The starting design is a nanobody directed at a bacterial methylated-DNA--[protein]-cysteine S-methyltransferase, a DNA repair enzyme. Every structure and binding effect described here is a computed prediction, not a measurement.

Target sequence: MKKDQIVHHFIFQTNFGYSAIFYKKSPFLLTRIILPETNHKNKRQNYKPHQKAIIISKSIIDYFNGVPVHMLKPSWEWLDAGELTELQKSVYSATVKIPYGKLSSYKKIAQAINRPNAYRFVGATLAKNPFPILIPCHRVIRSNNTIGQFAGGKNLKIKMIELERDTVKKFNFKPLSSNHL

Starting nanobody: QVQLVESGGGLVQAGGSLRLSCAASRRVDGIYVMAWFRQAPGKEREFVAKIEVEIDIITYGDSVKGRFTISRDKGKNTVYLQMDSLKPEDTAVYYCAALIAEYKGGRSSLEQYWGQGTQVTVSS

This is the structural model for those sequences.
């Protein structure tokens, strides 16, 4: 019998607009993250969301507040792989390794998966990323430092890169010792 | 309110070792960076070491590279500074710092916290 017929959703507000997640229960599997949109309507939710959906949504809200995602590493145990090929999974696994506030390139990802000429495939795979933020495709740009495609549009990609850059500046702890009274 | 508490300071002869520790006054989720700074009398506060907690990226100040080691206790909010091959120039008050997510009024933000410091004195 089919075990995964019902897909639930949870819609929530972020600083960048309304976002959503889609998931299955029993067992919990995240199936999709929807990046924020300013024209996304606030929808009523009269269910109690699954506890893991609440945790994931709070992490996404925190991300857009400039607080890095604190969740455990993405895992296919709770991310629904769906129809992803092994090569697509390898692209996503390599992308997950890009640290917060750092950038990589489509070429470097292609090299990391032992397919050094497959950067167009890498680009297409990342453009279809069902789990943005968790799989940080916004951190992958072209080798000439131009932005490339993004499921949430180029403007959001730029804003996410800038958000992470600004947040990392806080990691340096720069007190005003020399100018203090 | 979260307080950072340093311990392990003291007097040691040159060439000796000390281990500093820093713990939050209570359990705190959402620590992103833990760091050590030091300040000698009449000098500006100097970066010593930091660890970016989730990805374990470690950075050292140039004056302590190869002699000091920062580490953390996995599952605890405690950071350590192992100080080996100590020199008189290492004499300072050592401060722990942390970057912690605060949740106030339905919002989260990253805030800096500093300990009160612990004295390390290295005699020649």
């Amino acid at each position: 019998m089919k075990k995964d017929q019902i897909v639930h959703h949870f819609i929530f507000q972020t600083n960048f607009g309304y976002s959503a997640i889609f998931y299955k229960k029993s067992p919990f599997l995240l199936t999709r993250i929807i990046l924020p949109e300013t024209n996304h309507k606030n929808k009523r939710q009269n269910y109690k969301p699954h506890q893991k959906a609440i945790i994931i949504s709070k992490s996404i809200i925190d991300y857009f507040n400039g607080v890095p995602v604190h969740m455990l590493k993405p895992s296919w145990e709770w991310l629904d792989a769906g129809e992803l090929t092994e090569l697509q999974k390898s692209v996503y696994s390599a992308t997950v390794k890009i640290p917060y506030g750092k950038l990589s390139s489509y070429k470097k990802i292609a090299q990391a998966i032992n397919r050094p000429n497959a950067y167009r495939f890498v680009g297409a795979t990342l453009a279809k990323n069902p789990f943005p933020i968790l799989i940080p495709c916004h951190r992958v740009i072209r080798s000439n430092n131009t932005i490339g495609q993004f499921a949430g549009g180029k403007n959001l990609k730029i804003k996410m890169i800038e958000l992470e850059r600004d947040t990392v500046k806080k990691f340096n702890f720069k007190p005003l010792s020399s100018n203090h009274l | 309110q979260v307080q950072l508490v340093e311990s392990g300071g003291g007097l040691v002869q040159a060439g000796g070792s000390l281990r500093l520790s820093c713990a939050a006054s209570r359990r705190v989720d959402g620590i992103y960076v833990m760091a050590w700074f030091r300040q000698a009398p009449g000098k500006e506060r100097e970066f010593v070491a930091k660890i970016e907690v989730e990805i374990d990226i470690i950075t050292y100040g140039d004056s302590v590279k190869g002699r000091f080691t920062i580490s953390r206790d996995k599952g605890k909010n405690t950071v350590y500074l192992q100080m080996d091959s100590l020199k008189p120039e290492d004499t300072a008050v050592y401060y722990c710092a942390a970057l912690i997510a605060e949740y106030k009024g339905g919002r989260s933000s990253l805030e800096q916290y500093w300990g009160q410091g612990t004295q390390v004195t290295v005699s020649s």

Residues are numbered sequentially along each chain, without an antibody numbering scheme. The nanobody surrounds the target's Phe173 with Val33 and Ala35 of CDR1, Ala97, Leu99 and Gln112 of CDR3, and the framework's Phe37 and Trp114. From CDR2, Lys50 hydrogen-bonds to target Asn172. On a second patch, nanobody Tyr32 lies against target Val67, Pro68 and His70, while nanobody Ser108 hydrogen-bonds to target Asp62.

Each candidate is built on, and compared with, the best design so far, called the baseline. Mutations are always in the nanobody.

## Candidate 1

In the variant with isoleucine 31 to leucine and leucine 99 to glutamine, binding is predicted to be weaker than in the baseline. No reliable pose emerges. Ile31 only grazes target His70, whereas Leu99 rests against target Lys170, Phe171 and Phe173. A polar amide may suit those rings poorly, but neither mutation is tested alone, and neither is kept.

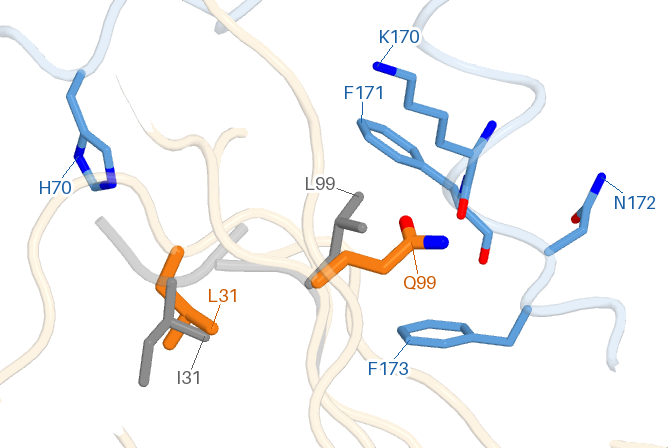
Leucine 99 to glutamine and isoleucine 31 to leucine, overlaid on the earlier pose near target His70, Phe171 and Phe173, with old side chains gray, new ones orange and target residues blue. Each close-up shows one of several predicted models, with close polar atoms joined by dashes; the discussion ignores those that don't recur across predictions.

## Candidate 2

Together, glycine 30 to isoleucine, glutamate 54 to methionine and serine 108 to alanine are expected to leave the complex about as stable. Ile30 finds no lasting contact, and Met54 meets target His70 as glutamate does. Ala108 gives up the hydrogen bond to target Asp62, but nanobody Tyr103 forms one instead, perhaps compensating. The baseline stays.

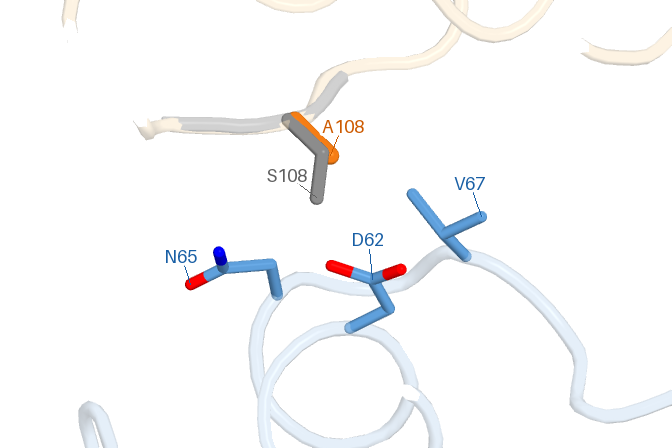
Serine 108 to alanine, with target Asp62, Asn65 and Val67.

## Candidate 3

As a variant of the baseline, isoleucine 55 to tyrosine is a far stronger predicted binder. In CDR2, isoleucine hardly reaches target Pro99, while tyrosine settles against it. Aromatic rings pair well with proline, which plausibly explains the gain. In CDR3, Arg107 also gains contact with target Asn65, and Ser108 engages target Asp62 more closely. This becomes the baseline.

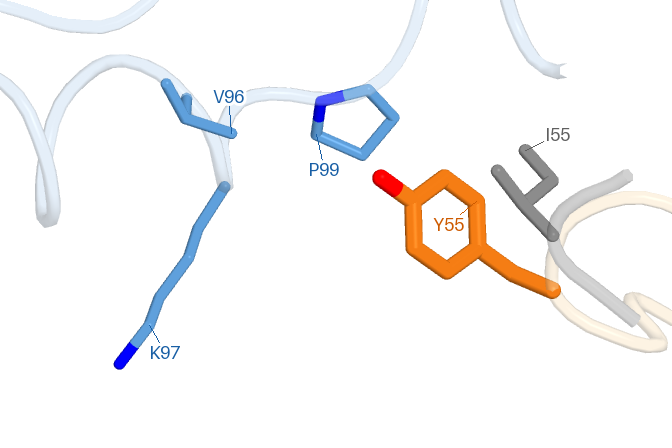
Isoleucine 55 to tyrosine, with target Val96, Lys97 and Pro99.

## Candidate 4

Where tyrosine 55 to leucine and serine 108 to valine are made, predicted affinity falls sharply. Leu55 still contacts target Pro99, but has no ring. Val108 keeps nonpolar contact but loses serine's hydrogen bonds to target Asp62 and Asn65, and nanobody Arg107 leaves Asn65. New bonds from nanobody Tyr103 to target Lys58 and Asp62 evidently do not compensate. Either mutation could be responsible, and both are dropped.

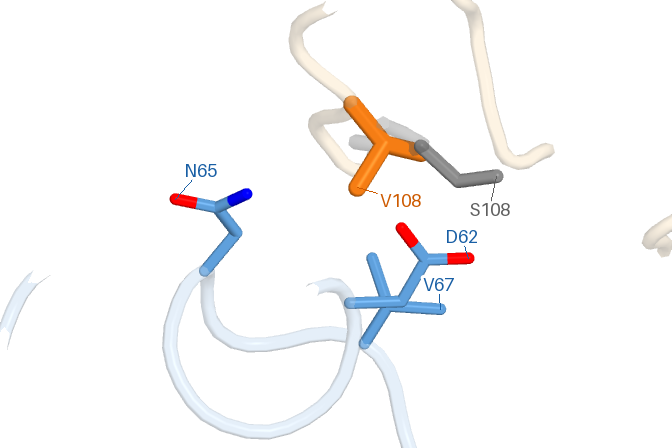
Serine 108 to valine, with target Asp62, Asn65 and Val67.

## Candidate 5

With tyrosine 103 to phenylalanine and serine 108 to aspartate, the modelled association is far weaker than the baseline's. It has no dependable pose. Tyr103 merely brushes target Lys58, but Ser108 bonds to target Asp62, where an aspartate would bring like charges together. Repulsion is a reasonable, though unisolated, explanation. The pair is discarded.

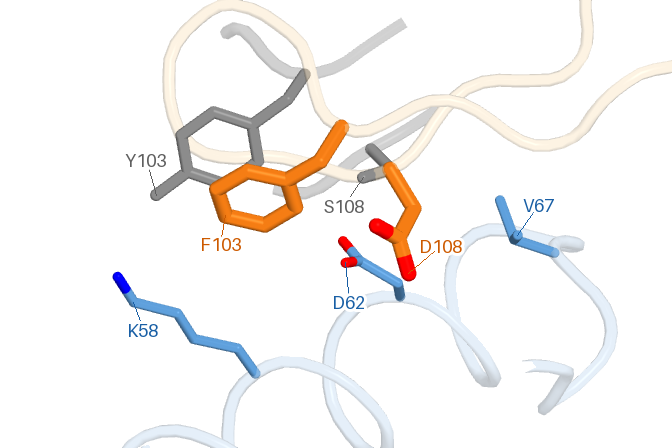
Serine 108 to aspartate and tyrosine 103 to phenylalanine, with target Lys58, Asp62 and Val67.

## Candidate 6

Leucine 110 to methionine is expected to weaken the complex greatly. Leu110, in CDR3, sits against target Val67, and with methionine the nanobody has no well-defined placement. Both side chains are hydrophobic, so leucine's branched shape may be what matters. Leucine stays.

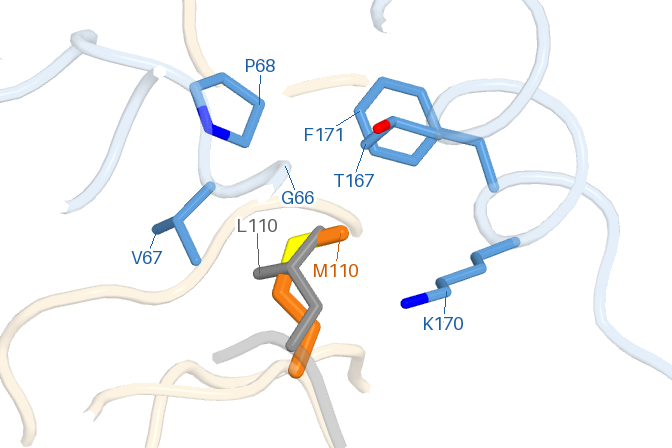
Leucine 110 to methionine, with target Val67, Pro68 and Phe171.

## Candidate 7

The variant combining alanine 101 to serine, serine 108 to aspartate and glutamine 112 to proline is a much weaker predicted binder. Its pose is uncertain. Ala101 only skims target Val67, but Gln112 contacts target Phe173 and Leu176 and bonds to the Lys174 backbone, a bond proline's side chain cannot make. Asp108 may again repel target Asp62. The effects cannot be separated, and nothing is kept.

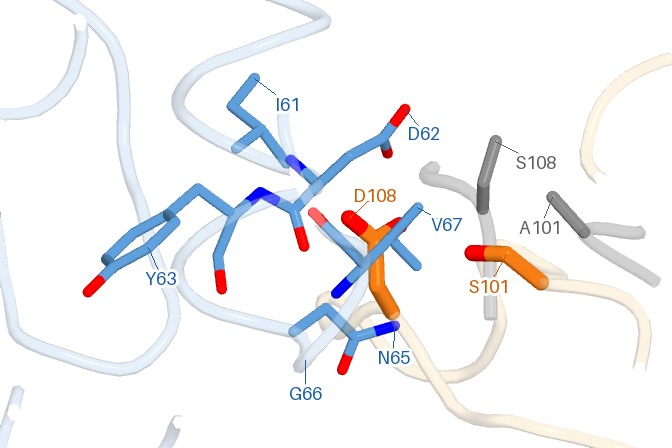
Serine 108 to aspartate and alanine 101 to serine, overlaid on the earlier pose near target Asp62, Asn65 and Val67.

## Candidate 8

When alanine 35 to isoleucine joins tyrosine 103 to phenylalanine and serine 108 to aspartate, computed affinity drops steeply. Again no pose is reliable. Isoleucine might crowd target Phe173, which Ala35 touches, but the other two mutations fare badly without it, so little is learned about position 35. The baseline holds.

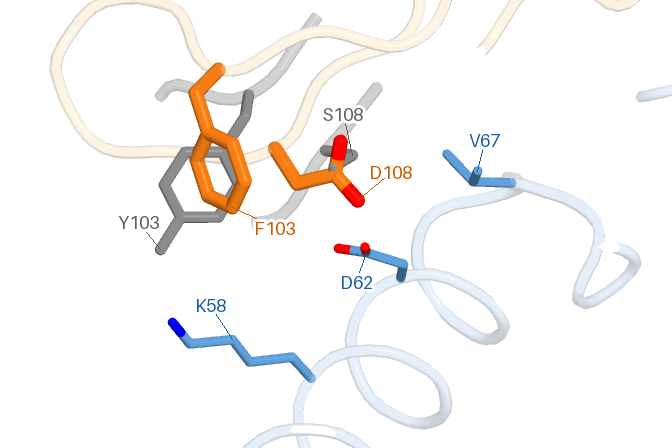
Serine 108 to aspartate and tyrosine 103 to phenylalanine, overlaid on the earlier pose near target Lys58, Asp62 and Val67.

## Candidate 9

In the variant with valine 33 to alanine and serine 108 to threonine, predicted binding is about as strong as in the baseline. Ala33 still reaches target Phe171 and Phe173, and nanobody Tyr32 and Lys50 gain contact with these rings, respectively. Thr108 keeps a hydroxyl and bonds to target Asp62 and Lys58, although nanobody Arg107 loses target Asn65. Both mutations seem tolerated, but neither is adopted.

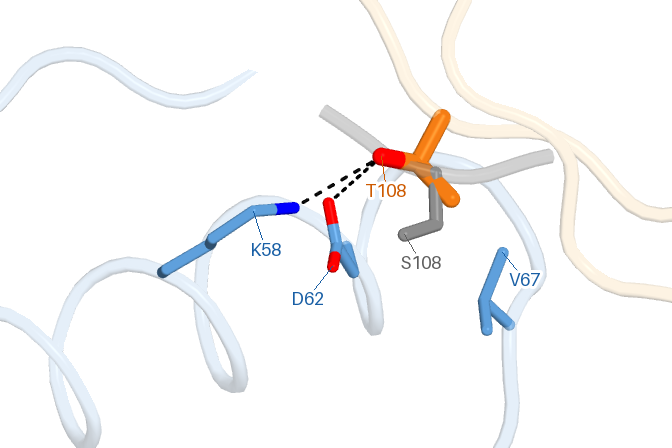
Serine 108 to threonine, with target Lys58, Asp62 and Val67.

## Candidate 10

Glutamine 112 to tryptophan is expected to destabilize the complex severely. No convincing pose remains. Glutamine fits against target Phe173 and Leu176 while bonding to the Lys174 backbone, and a bulky, rigid indole probably cannot reproduce that arrangement. Glutamine is retained.

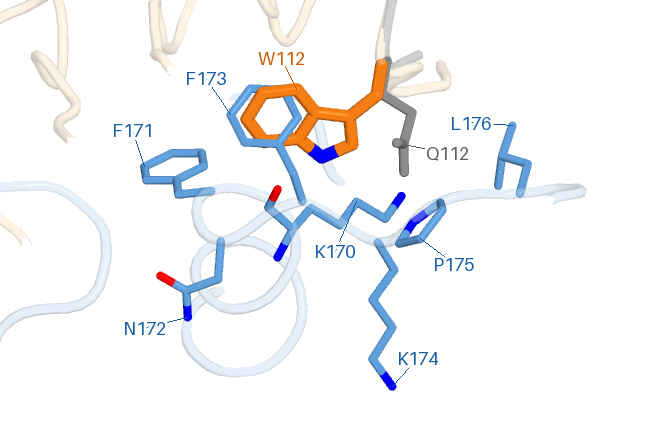
Glutamine 112 to tryptophan, overlaid on the earlier pose near target Phe173, Lys174 and Leu176.

## Candidate 11

Carrying alanine 97 to methionine and alanine 98 to phenylalanine, the nanobody is a far weaker predicted binder. It cannot be placed with confidence. Ala97 lines the space for target Phe173, and Ala98 lies at its edge. Larger side chains may fill that space or distort the base of CDR3. Both alanines stay.

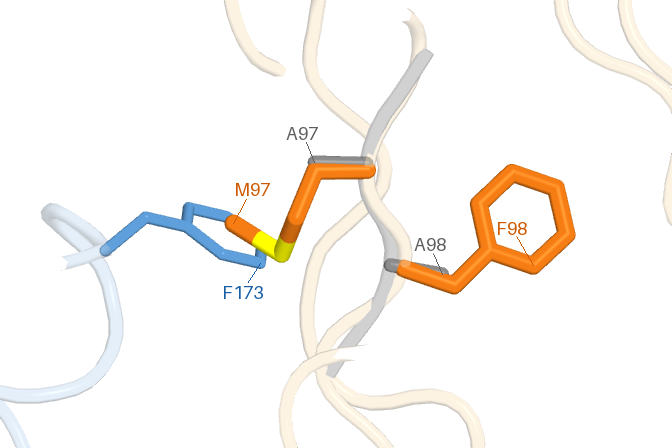
Alanine 97 to methionine and alanine 98 to phenylalanine, overlaid on the earlier pose near target Phe173.

## Candidate 12

Where lysine 50 to tryptophan is made, modelled affinity plunges. The pose becomes unreliable. Lysine donates hydrogen bonds to target Asn172 and the Phe171 backbone, and tryptophan likely both disrupts them and crowds the site. Lysine remains.

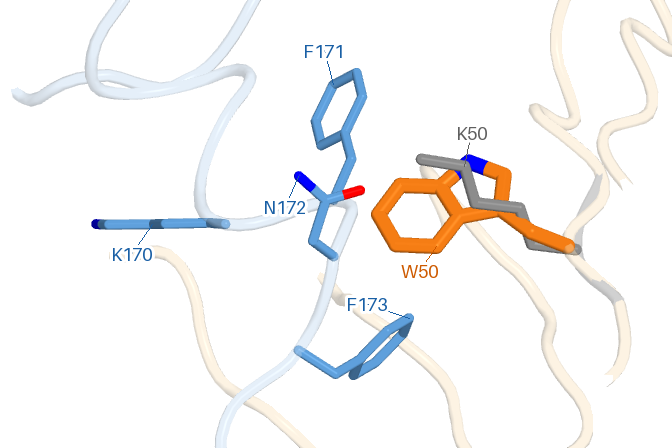
Lysine 50 to tryptophan, overlaid on the earlier pose near target Phe171, Asn172 and Phe173.

## Candidate 13

With glutamate 54 to leucine and serine 109 to threonine, binding is predicted to be stronger than in the baseline. Glu54 now only grazes target His70 and Tyr100, whereas leucine rests on His70. Neighboring Tyr55 gains contact with target Tyr100 and a bond to its backbone. Thr109, like serine, just brushes target Asn65 and Val67. The contacts point toward CDR2, though neither mutation is isolated. Both enter the baseline.

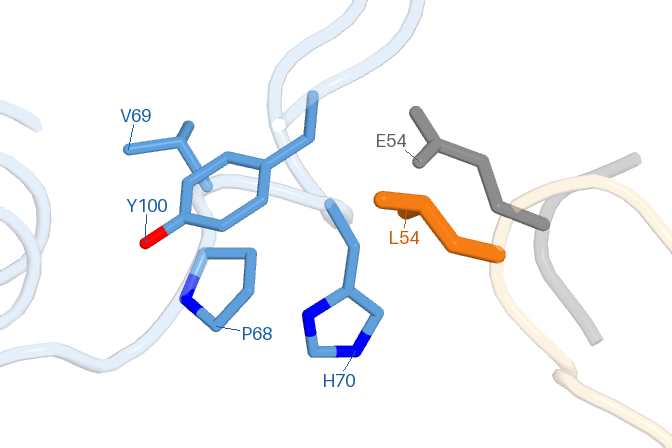
Glutamate 54 to leucine, with target Pro68, His70 and Tyr100.

## Candidate 14

Arginine 107 to serine is expected to leave the complex's strength essentially unchanged. In the current baseline, arginine hydrogen-bonds to target Asn15, while serine bonds to target Asn65 instead. One polar contact appears to replace another, suggesting the positive charge is dispensable. The baseline keeps arginine.

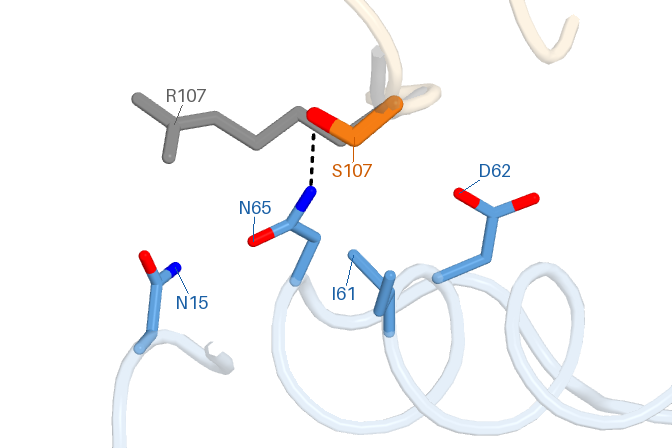
Arginine 107 to serine, with target Asn15, Asp62 and Asn65.

## Candidate 15

As a variant of the baseline, the combination of tyrosine 103 to tryptophan, threonine 109 to serine and leucine 110 to arginine is a much poorer predicted binder. No trustworthy pose is found. Tyr103 and Thr109 touch the target only lightly, while Leu110 covers target Val67. A long, charged side chain there is the likeliest culprit, since even methionine is poorly tolerated. All are dropped.

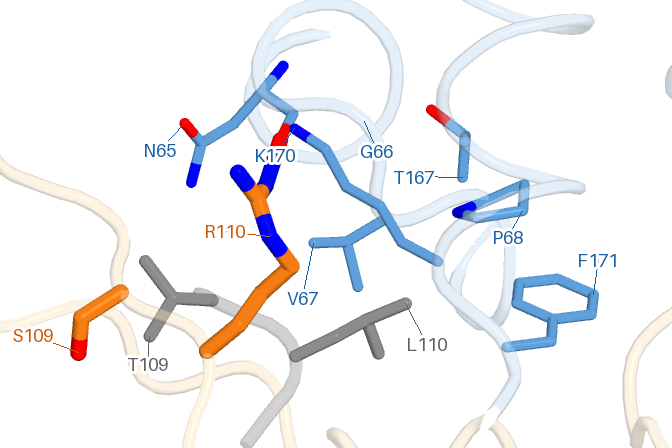
Leucine 110 to arginine and threonine 109 to serine, with target Asn65, Val67 and Phe171.

## Candidate 16

Where alanine 97 to serine and leucine 110 to phenylalanine are made, predicted affinity falls a long way. The placement is again uncertain. Serine would put a hydroxyl beside target Phe173, and phenylalanine a broad ring against target Val67. Either may hurt, though the result fits a narrow preference for leucine at 110. The baseline is unchanged.

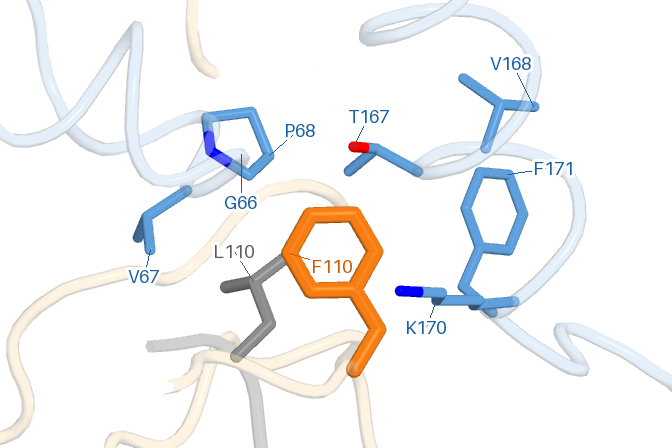
Leucine 110 to phenylalanine, with target Val67, Pro68 and Phe171.

## Candidate 17

In the tyrosine 32 to phenylalanine variant, computed binding roughly matches the baseline's. The ring still lies against target Val67, Pro68 and His70, but the hydrogen bonds to His70 and the Pro68 backbone disappear, as does the packing of nanobody Tyr55 against target Tyr100. The ring seems to matter more than the hydroxyl. Tyrosine stays.

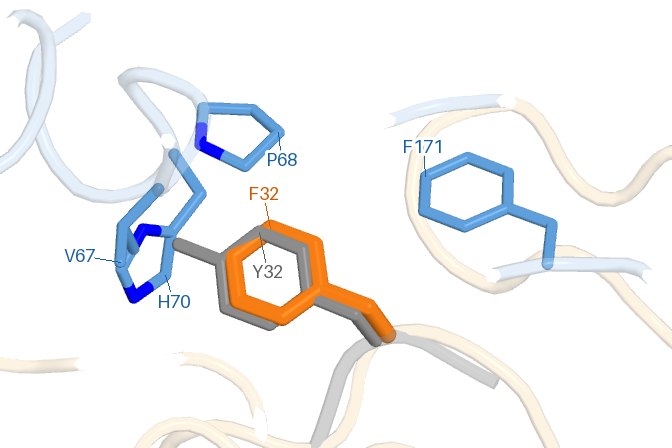
Tyrosine 32 to phenylalanine, with target Val67, Pro68 and His70.

## Candidate 18

Together, isoleucine 31 to valine, leucine 54 to tyrosine and leucine 99 to alanine are expected to strengthen the complex. The pose shifts. Tyr54 exchanges leucine's contact with target His70 for Met71 and Lys73, and hydrogen-bonds to Lys73 and the Leu72 backbone. Val31 newly grazes target Val69, and Ala99 keeps only target Phe171. Nanobody Tyr32 leaves target Val67 and His70 and loses its bond to the Pro68 backbone, but gains Tyr100, Phe171 and Asn172.

The smaller, still nonpolar Ala99 may allow this resettling while Tyr54 secures it, but the credit cannot be divided. All three mutations are carried forward.

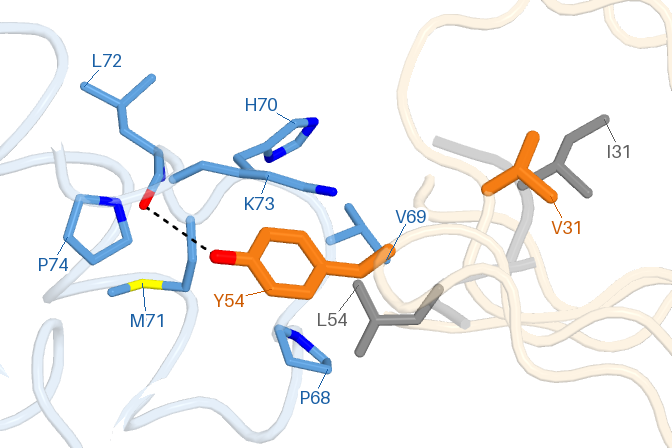
Leucine 54 to tyrosine and isoleucine 31 to valine, with target Val69, His70, Met71, Leu72 and Lys73.

## The resulting design

Candidate 18 is the best overall. It differs from the start by Val31, Tyr54, Tyr55, Ala99 and Thr109, has a confidently modelled interface, and is predicted to bind far more strongly.

Final nanobody: QVQLVESGGGLVQAGGSLRLSCAASRRVDGVYVMAWFRQAPGKEREFVAKIEVYYDIITYGDSVKGRFTISRDKGKNTVYLQMDSLKPEDTAVYYCAAAIAEYKGGRSTLEQYWGQGTQVTVSS

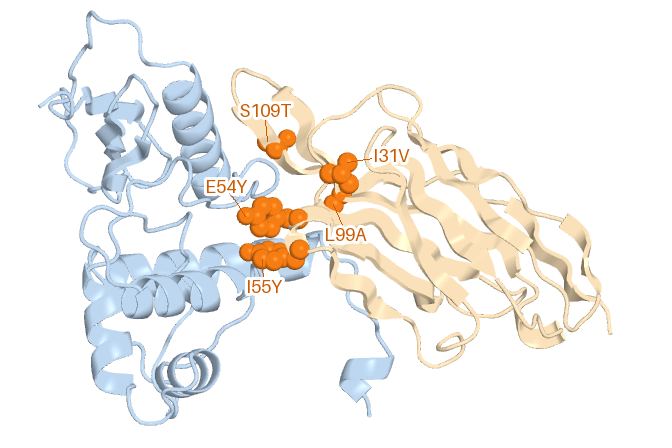
The whole final complex, with the target pale blue, the nanobody pale orange and side chains that differ from the start as orange spheres.

## What this target wants

The predictions favor a nonpolar cradle for target Phe171 and Phe173, built from nanobody Val33, Ala35, Phe37, Ala97, Ala99 and Trp114, with alanine also tolerated at 33. Beside it, they favor Lys50 and Gln112, flexible hydrogen-bond donors that reach target Asn172 and the nearby backbone. Leucine is preferred at 110, against target Val67, and an aromatic ring appears useful at 32, against target Pro68.

The clearest predicted gain comes from tyrosine at 55, which ends up against target Ile98, Pro99 and Tyr100 and bonded to Arg139. Tyrosine at 54, reaching target Met71 to Lys73, is also favored, though only tested alongside other mutations. Position 108 seems to suit a small, uncharged residue: serine, threonine or alanine.

The predictions argue against tryptophan at 50 or 112 and against replacing Leu110. Less directly, because these mutations come only in combinations, they discourage added bulk or polarity in the cradle for target Phe173, and a negative charge at 108 near target Asp62.